User: The target is 7,8-dihydroneopterin aldolase from Bacteroidota.

Target sequence: MARLQRITSKFGQNRIKMDYLILKGLRFYAHHGVFNQERMVGNTFTVDLKLGGDFTLACQTDTIDNALNYGDVYKTVAEVMAIPSNLLEHVAERICQQLKATYPMIINLEVTVTKTNPPLVGEMESASVVLTR

Starting minibinder sequence: GLKELEEELIKQLFAARDEYAKKWDKLREKAEKVQEEFAGAYGSKEFQKAIKALNKKLRAAEREHNKKKRAIYKELYKAYAKELERIRRRNQ

In silico complex, binder last:
């Protein structure tokens, strides 16, 4: 019996438990970008995370060791952000891969990386990339 | 030339960053003191009003910083675009 077949036969029920931890506005000063001044001077970036998983044990035990520790998550993202990438897409991919590698509790995630006031001739408040993995 | 202009504008970008960092640090220190003063009373109207006022000042400092950067970017990236167009014409 394929797992897909069981899921299909129970469509619309709680066949897969998915809880979410949402972290918004993780703020970093970083040097991502292709332009010389971006690498030298840096810019402000924001990361938003939606981390999906089964958090039943943390919910039931009220024990931080059973939870996805958002302080540790912040530190993990900070370490990725400290290493420059050329593209927002690439830094977002690196965040996804490092979070999934570090926290097996994460089943899926959505990462938004935003560069504020990107450098261009025109005007743009920000540029964002959204990845789901 | 372009190199001298780039160096000058990058200096201005560093100066703008440093000015903003000083304002940020001062506001962060004030926020820490407010948090210490109201420890255990974070739901109070006085705490919420104080933090809201500090956040407003932080957002204003950020807007001014971005405005300064925008002006420098406009000058710098216009110069880059002009140089790219000059190269394109020469290669025809």
């Amino acid at each position: 019996m394929a797992r897909l077949q069981r899921i299909t036969s129970k469509f619309g029920q709680n066949r897969i438990k998915m809880d979410y931890l949402i972290l918004k506005g993780l703020r970093f000063y970083a040097h991502h970008g292709v332009f010389n001044q971006e690498r030298m001077v840096g810019n402000t970036f924001t990361v938003d995370l939606k981390l999906g998983g089964d958090f039943t044990l943390a919910c039931q035990t009220d024990t931080i060791d059973n939870a996805l520790n958002y302080g540790d998550v912040y530190k993990t993202v900070a370490e990725v952000m400290a290493i420059p990438s050329n593209l927002l897409e690439h830094v977002a991919e690196r965040i996804c891969q490092q979070l999934k590698a570090t926290y097996p509790m994460i089943i899926n995630l959505e990462v938004t990386v935003t560069k504020t006031n990107p450098p261009l001739v025109g005007e743009m408040e920000s540029a964002s990339v959204v990845l789901t993995r | 030339g372009l190199k001298e202009l780039e160096e000058e504008l990058i200096k201005q970008l560093f100066a703008a960053r440093d000015e903003y960092a000083k304002k940020w640090d001062k506001l962060r220190e004030k926020a820490e003191k407010v948090q210490e003063e109201f420890a255990g009373a974070y739901g109070s109207k006085e705490f919420q009003k104080a933090i809201k006022a500090l956040n407003k000042k932080l957002r204003a400092a950020e807007r001014e910083h971005n405005k300064k950067k925008r002006a420098i970017y406009k000058e710098l990236y216009k110069a880059y675009a002009k140089e790219l167009e000059r190269i394109r014409r020469r290669n025809q």

Advisor: All structures and binding outcomes here come from computed models of the complex, not from measurements.

User: What happens with Arg70Gly, in the binder's second helix?

Advisor: The mutant ranks worse than the starting design, which remains the incumbent. Arg70 hydrogen-bonds to the target's Asn117 and to the backbone of Pro118, Leu120 and Gly122, and rests against Glu123. Glycine has no side chain to reach this loop and also tends to loosen a helix. Either could matter, but the mutant cannot be placed reliably on the target, so its contacts are unknown.

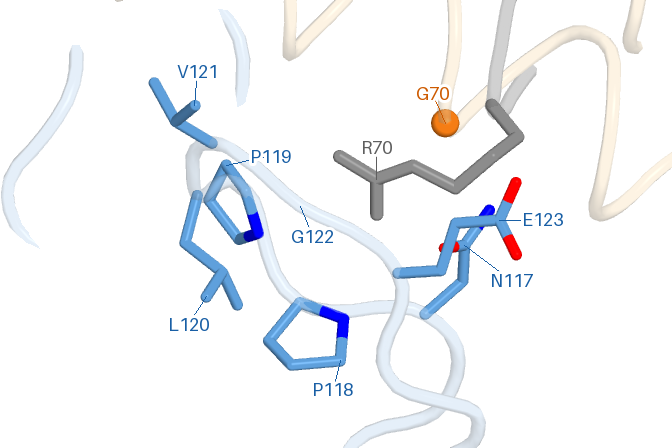
Arg70Gly beside target residues Asn117 to Glu123, with the old side chain in gray, the new residue in orange and the target in blue. Dashes in these pictures mark polar contacts in a single prediction; the text counts only contacts that most of the models share.

User: What about Leu13Arg, in the first helix?

Advisor: It is predicted to impair binding. Leu13 lies against the target's Gln37 and Val41. The mutant's position is uncertain, but a long, charged arginine is probably a poor substitute for a compact hydrophobic group next to valine.

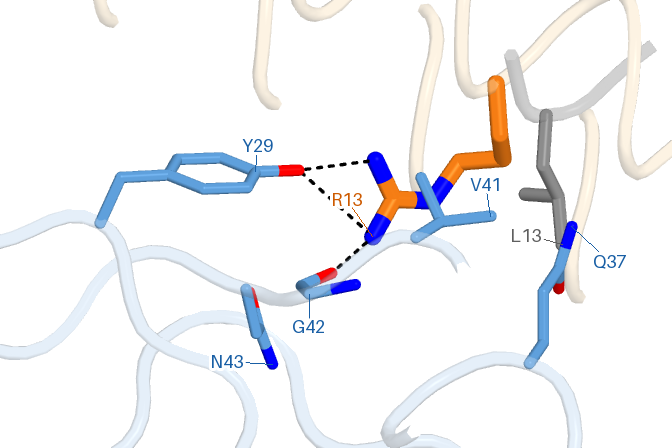
Leu13Arg with nearby target residues, including Gln37 and Val41.

User: How does Glu62Gln fare in the second helix?

Advisor: The calculation disfavors it. Glu62 forms a salt bridge with the target's Arg27, and glutamine keeps roughly the same shape while giving up the negative charge. That suggests the charge matters, although there is no dependable model of where the glutamine goes.

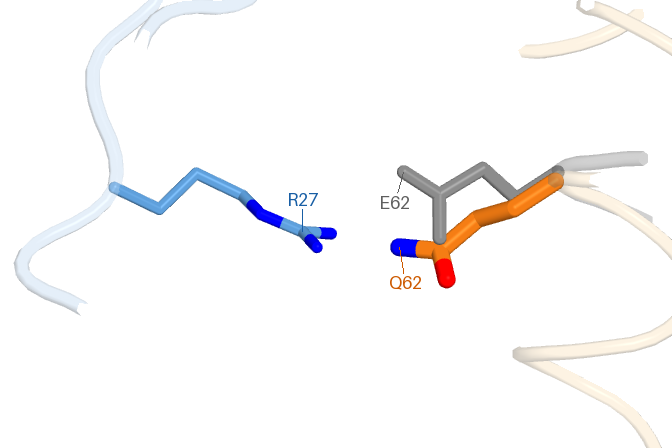
Glu62Gln next to the target's Arg27.

User: And Phe14Tyr, which adds a hydroxyl in the first helix?

Advisor: This mutant ranks worse than the incumbent. Phe14 covers Met40 and Val41, a hydrophobic patch on a target helix. A hydroxyl there may be crowded or lack a hydrogen-bond partner, but the predicted arrangement is too uncertain to tell.

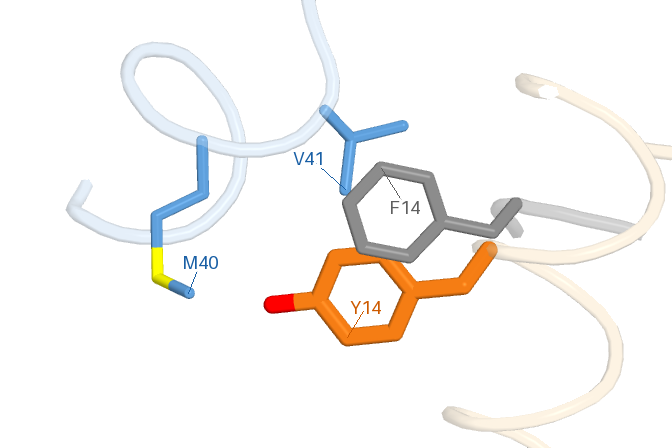
Phe14Tyr with the target's Met40 and Val41.

User: What does Arg17Val do, a turn further along?

Advisor: Binding is predicted to suffer. Arg17 leans on the target's Tyr29 and hydrogen-bonds to the backbone of Val41. Valine is much shorter and its side chain cannot donate a hydrogen bond, so it presumably fills neither role. The mutant's own contacts cannot be read with confidence.

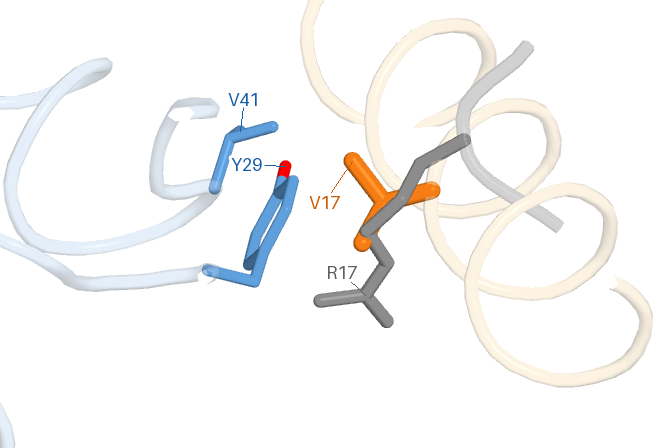
Arg17Val with the target's Tyr29 and Val41.

User: How about Tyr77Glu, in the second helix?

Advisor: It is disfavored by the calculation. Tyr77 contacts the target's Phe35, Gln37 and Pro119, and also hydrogen-bonds to Gln37. No trustworthy placement emerges for the mutant. A likely cost is the exchange of a broad ring, suited to phenylalanine and proline surfaces, for a charged group that prefers water.

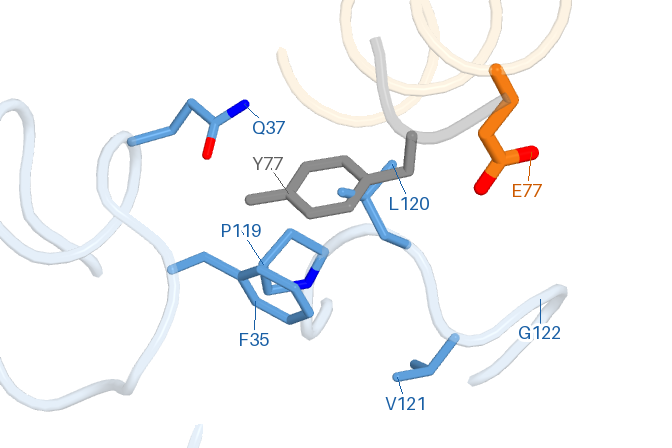
Tyr77Glu among target residues including Phe35, Gln37 and Pro119.

User: What is the result of Ile10Ala, in the first helix?

Advisor: The edit is predicted to impair binding. Ile10 fits against the target's Gln37 and Met40, and alanine's methyl group is probably too small to cover the same surface. That inference rests on the incumbent, since the mutant complex is poorly defined.

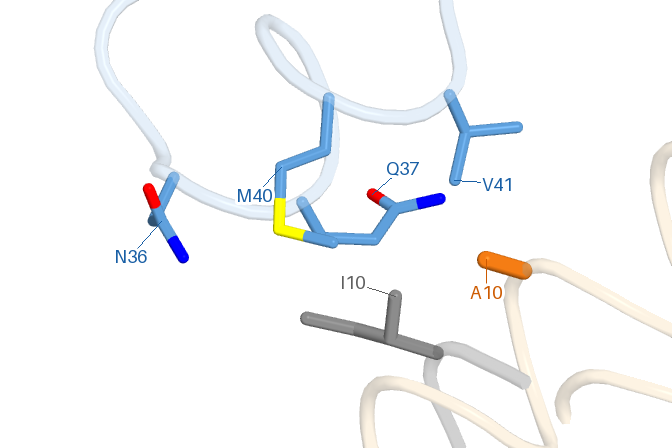
Ile10Ala with the target's Asn36, Gln37, Met40 and Val41.

User: And Tyr73His, in the second helix?

Advisor: It ranks worse, so the starting design is still the incumbent. Tyr73 lies along the target's Asn117, Pro118 and Pro119. Aromatic rings pair well with proline, and the smaller, more polar histidine may do so less effectively, though the prediction leaves its position unsettled.

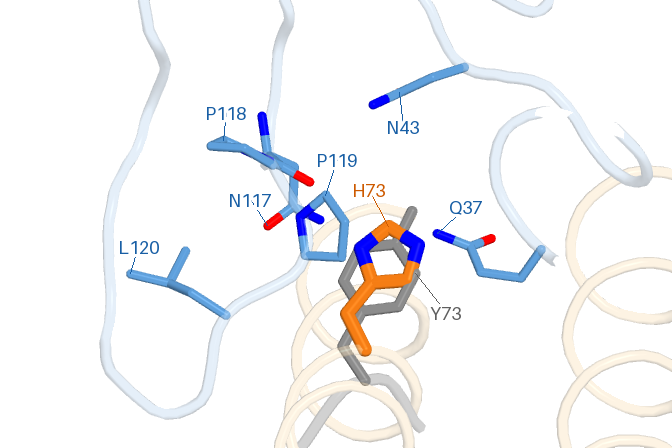
Tyr73His near target residues including Gln37, Asn117, Pro118 and Pro119.

User: What happens with Ala21Phe, in the first helix?

Advisor: This edit is predicted to improve binding, and the mutant becomes the incumbent. Ala21 has no consistent contact with the target, whereas phenylalanine reaches the target's Tyr29. Elsewhere, the binder's Tyr73 loses contact with target Asn117 and Pro118, and its Tyr77 with target Phe35. The new pairing of aromatic side chains appears to outweigh those losses.

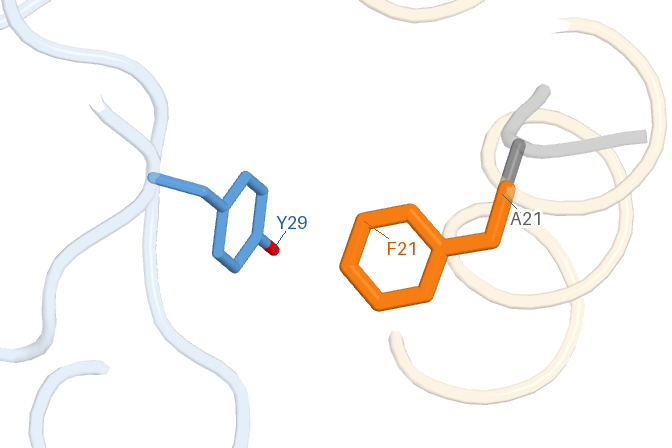
Ala21Phe beside the target's Tyr29.

User: With Phe21 in place, what does Trp24Arg do in the same helix?

Advisor: The mutant ranks better, and Arg24 is carried forward. Tryptophan makes no steady contact here, and arginine only grazes the target's Tyr29. The binder's Glu62 also gains close contact with its salt-bridge partner, target Arg27. The benefit may be indirect, as the arginine's own contact explains little.

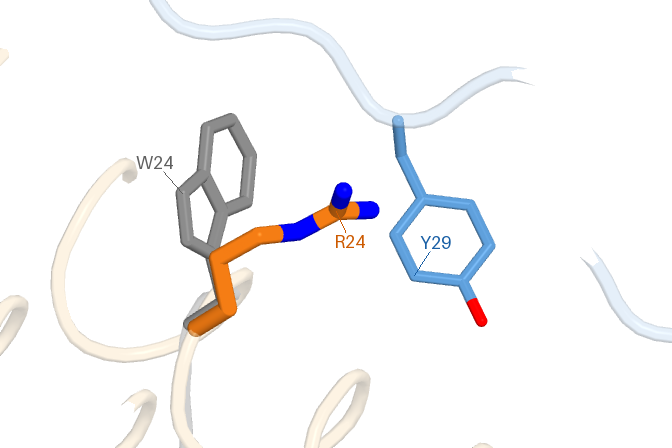
Trp24Arg with the target's Tyr29.

User: What if position 21 changes again, with Phe21Met?

Advisor: The calculation disfavors it, and Phe21 stays. Methionine still meets the target's Tyr29, and the binder's His65 now settles against that ring too. Since phenylalanine outranks both alanine and methionine, the position seems to prefer a flat, rigid ring over a short or flexible side chain.

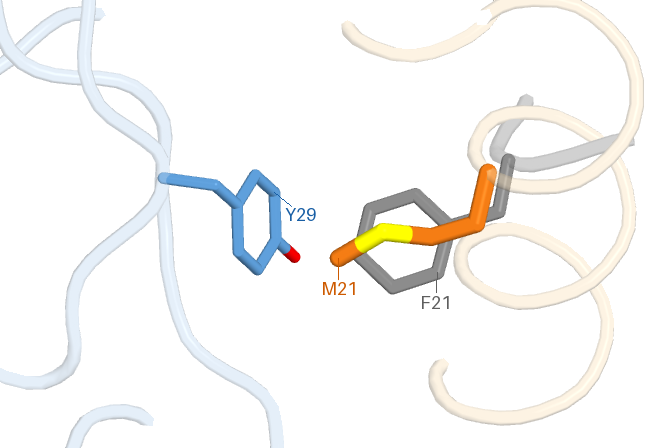
Phe21Met beside the target's Tyr29.

User: How does Glu62Lys compare with the incumbent?

Advisor: It ranks worse. Glu62 lies against the target's Arg27 and Thr44 and makes the salt bridge to Arg27, while lysine brings a positive charge close to that arginine. The binder's Arg70 gains contact with target Glu123, and its Arg17 stops resting on target Val41. With glutamine and lysine both disfavored, a preference for negative charge is the simplest reading.

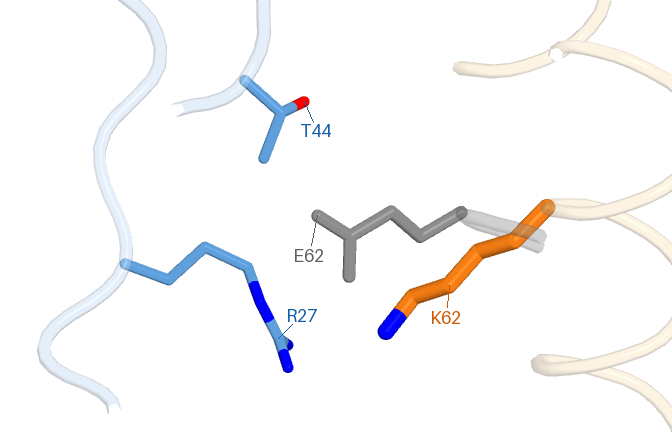
Glu62Lys with the target's Arg27 and Thr44.

User: What about His65Leu, a turn along the second helix?

Advisor: It is favored by the calculation and joins the incumbent. Histidine only brushes the target's Tyr29, and leucine lightly touches both Tyr29 and Thr44. Next door, the binder's Asn66 gains a hydrogen bond to target Thr44 and contact with Thr116. In exchange, binder Arg17 loses its hydrogen bond to the target's Val41 backbone, and binder Glu62 fits less closely against Arg27. Leucine may help by letting its neighbors seat differently.

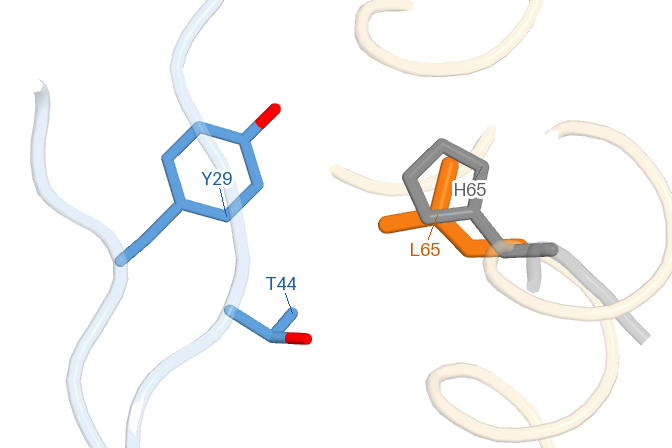
His65Leu with the target's Tyr29 and Thr44.

User: And Ala31Val, in the first helix?

Advisor: That mutant ranks worse, so alanine stays. Neither side chain keeps in contact with the target, though the binder's distant Leu13 loses its contact with target Gln37. Valine's branching suits a helix less well than alanine does, which might contribute, but the local contacts offer no explanation.

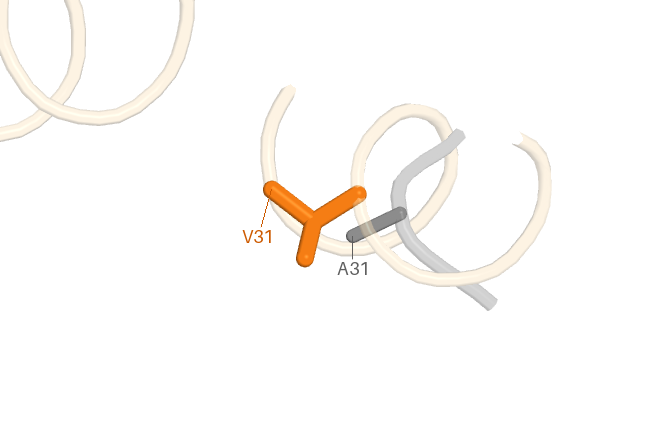
Ala31Val, with no target residue near enough to be drawn.

User: What does Glu6Val do, near the start of that helix?

Advisor: It ranks far worse than the incumbent and is not kept. Glu6, which hydrogen-bonds to the target's Asn36 in the starting design, only skims it in the incumbent, and valine has no regular partner. Other contacts disappear: binder Ile10 with target Met40, binder Leu13 with target Gln37, and binder Glu62 with target Thr44. The binder's Arg59 also comes near the like-charged target Arg27. So large a drop may reflect a wider shift of the binder, since the glutamate's light contact hardly accounts for it.

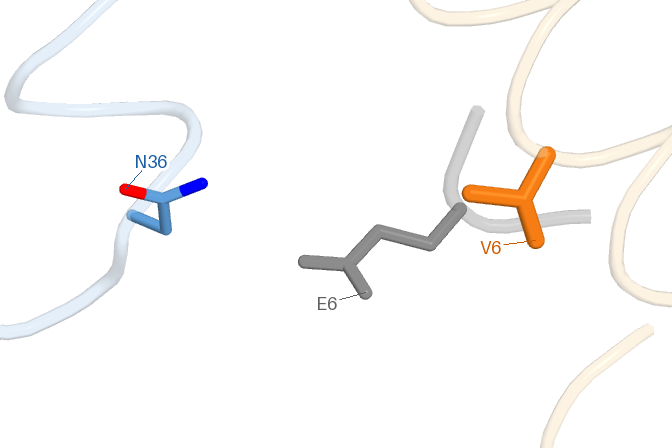
Glu6Val near the target's Asn36.

User: How does Leu76Tyr fare, in the second helix?

Advisor: It is predicted to improve binding, making this mutant the incumbent. Leu76 touches the target's Gln37 in the starting design but has no steady contact by this stage, and tyrosine has none either. The binder's Tyr73, however, gains a hydrogen bond to target Gln37, while its Arg59 approaches the positive charge of target Arg27. An indirect benefit through Tyr73 is plausible but unproven.

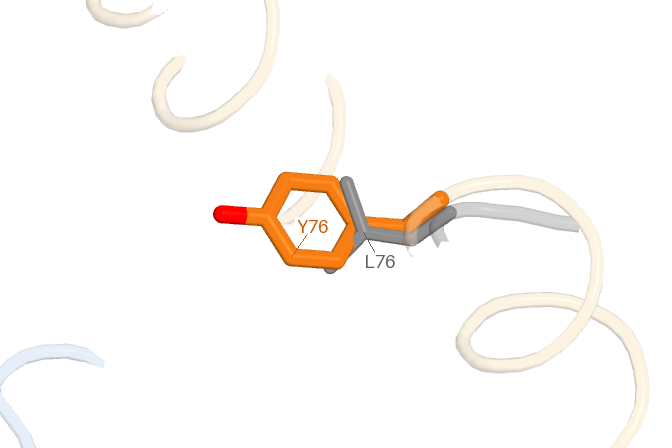
Leu76Tyr, with no target residue close enough to appear.

User: What happens with Phe14Ile, in the first helix?

Advisor: The ranking is about the same, and the incumbent keeps Phe14. Isoleucine holds the contact with the target's Val41 but not the one with Met40. Taken with the disfavored tyrosine, which was tried in an earlier background, this suggests that nonpolar character matters more here than a ring.

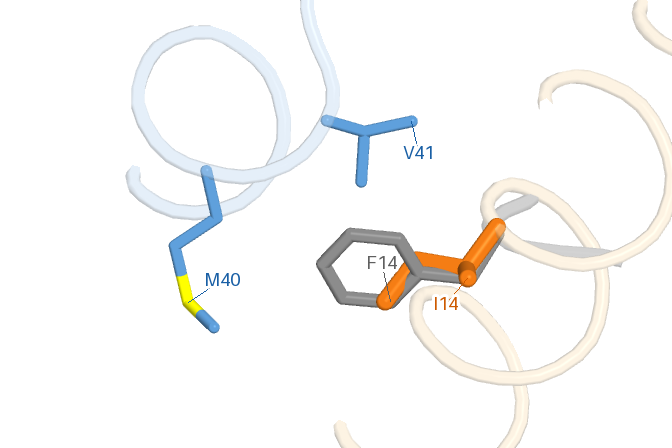
Phe14Ile with the target's Met40 and Val41.

User: And Tyr20Trp, in the same helix?

Advisor: Predicted binding is essentially unchanged, so Tyr20 stays. Tyrosine rests on the target's Tyr29, and the larger tryptophan reaches Thr44 as well. Meanwhile, the binder's Asn66 loses its hydrogen bond to that threonine, and its Arg59 loses both its contact and its unfavorable charge pairing with target Arg27. The gains and losses may simply cancel.

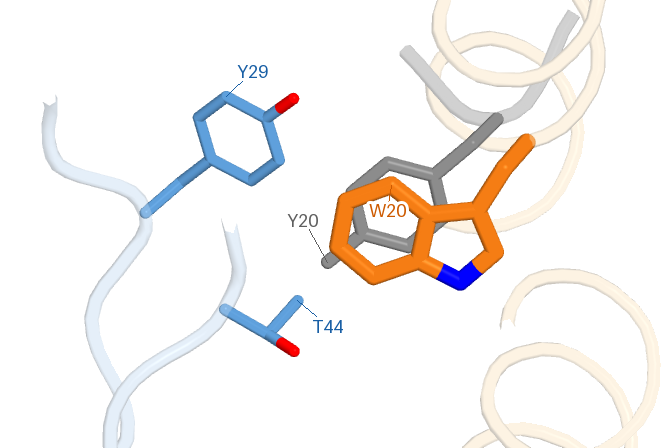
Tyr20Trp with the target's Tyr29 and Thr44.

User: Which design is best overall?

Advisor: The incumbent carrying Ala21Phe, Trp24Arg, His65Leu and Leu76Tyr. It ranks far better than the start, and its interface is predicted with confidence.

Final sequence: GLKELEEELIKQLFAARDEYFKKRDKLREKAEKVQEEFAGAYGSKEFQKAIKALNKKLRAAERELNKKKRAIYKEYYKAYAKELERIRRRNQ

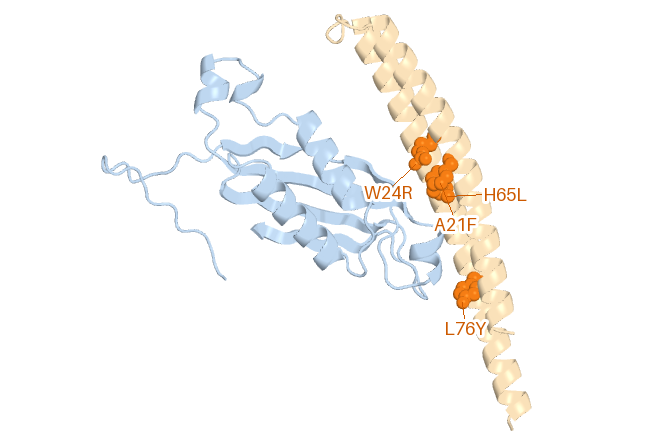
The whole final complex, with the target in pale blue, the binder in pale orange and the side chains that differ from the start as orange spheres.

User: What does this target want from a binder?

Advisor: Along the binder's first helix, the predictions favor substantial nonpolar side chains at positions 10, 13 and 14, covering the target's Gln37, Met40 and Val41. Position 14 accepts phenylalanine or isoleucine. At one end of this patch they favor Glu6 facing target Asn36. At the other, the binder's long Arg17 and aromatic rings at 20 and 21 gather around target Tyr29.

On the second helix, they favor a negative charge at 62 opposite target Arg27, arginine at 70 against target Asn117, and tyrosines at 73 and 77. In the final model, Tyr73 meets the target's Gln37 and Pro119, and Tyr77 its Leu120 and Val121. The binder's Asn66 and Lys69 hydrogen-bond to target Thr44 and Asn43, respectively, though no edit tests them. Binder Arg24, Leu65 and Tyr76 are favored despite little or no direct contact.

The changes to avoid, by these predictions, are shrinking the side chains at 10, 17, 70 or 73, adding charge or polarity at 13, 14 or 77, giving up the ring at 21, and removing or reversing the charge at 62. Valine is disfavored at 31, and strongly so in place of Glu6.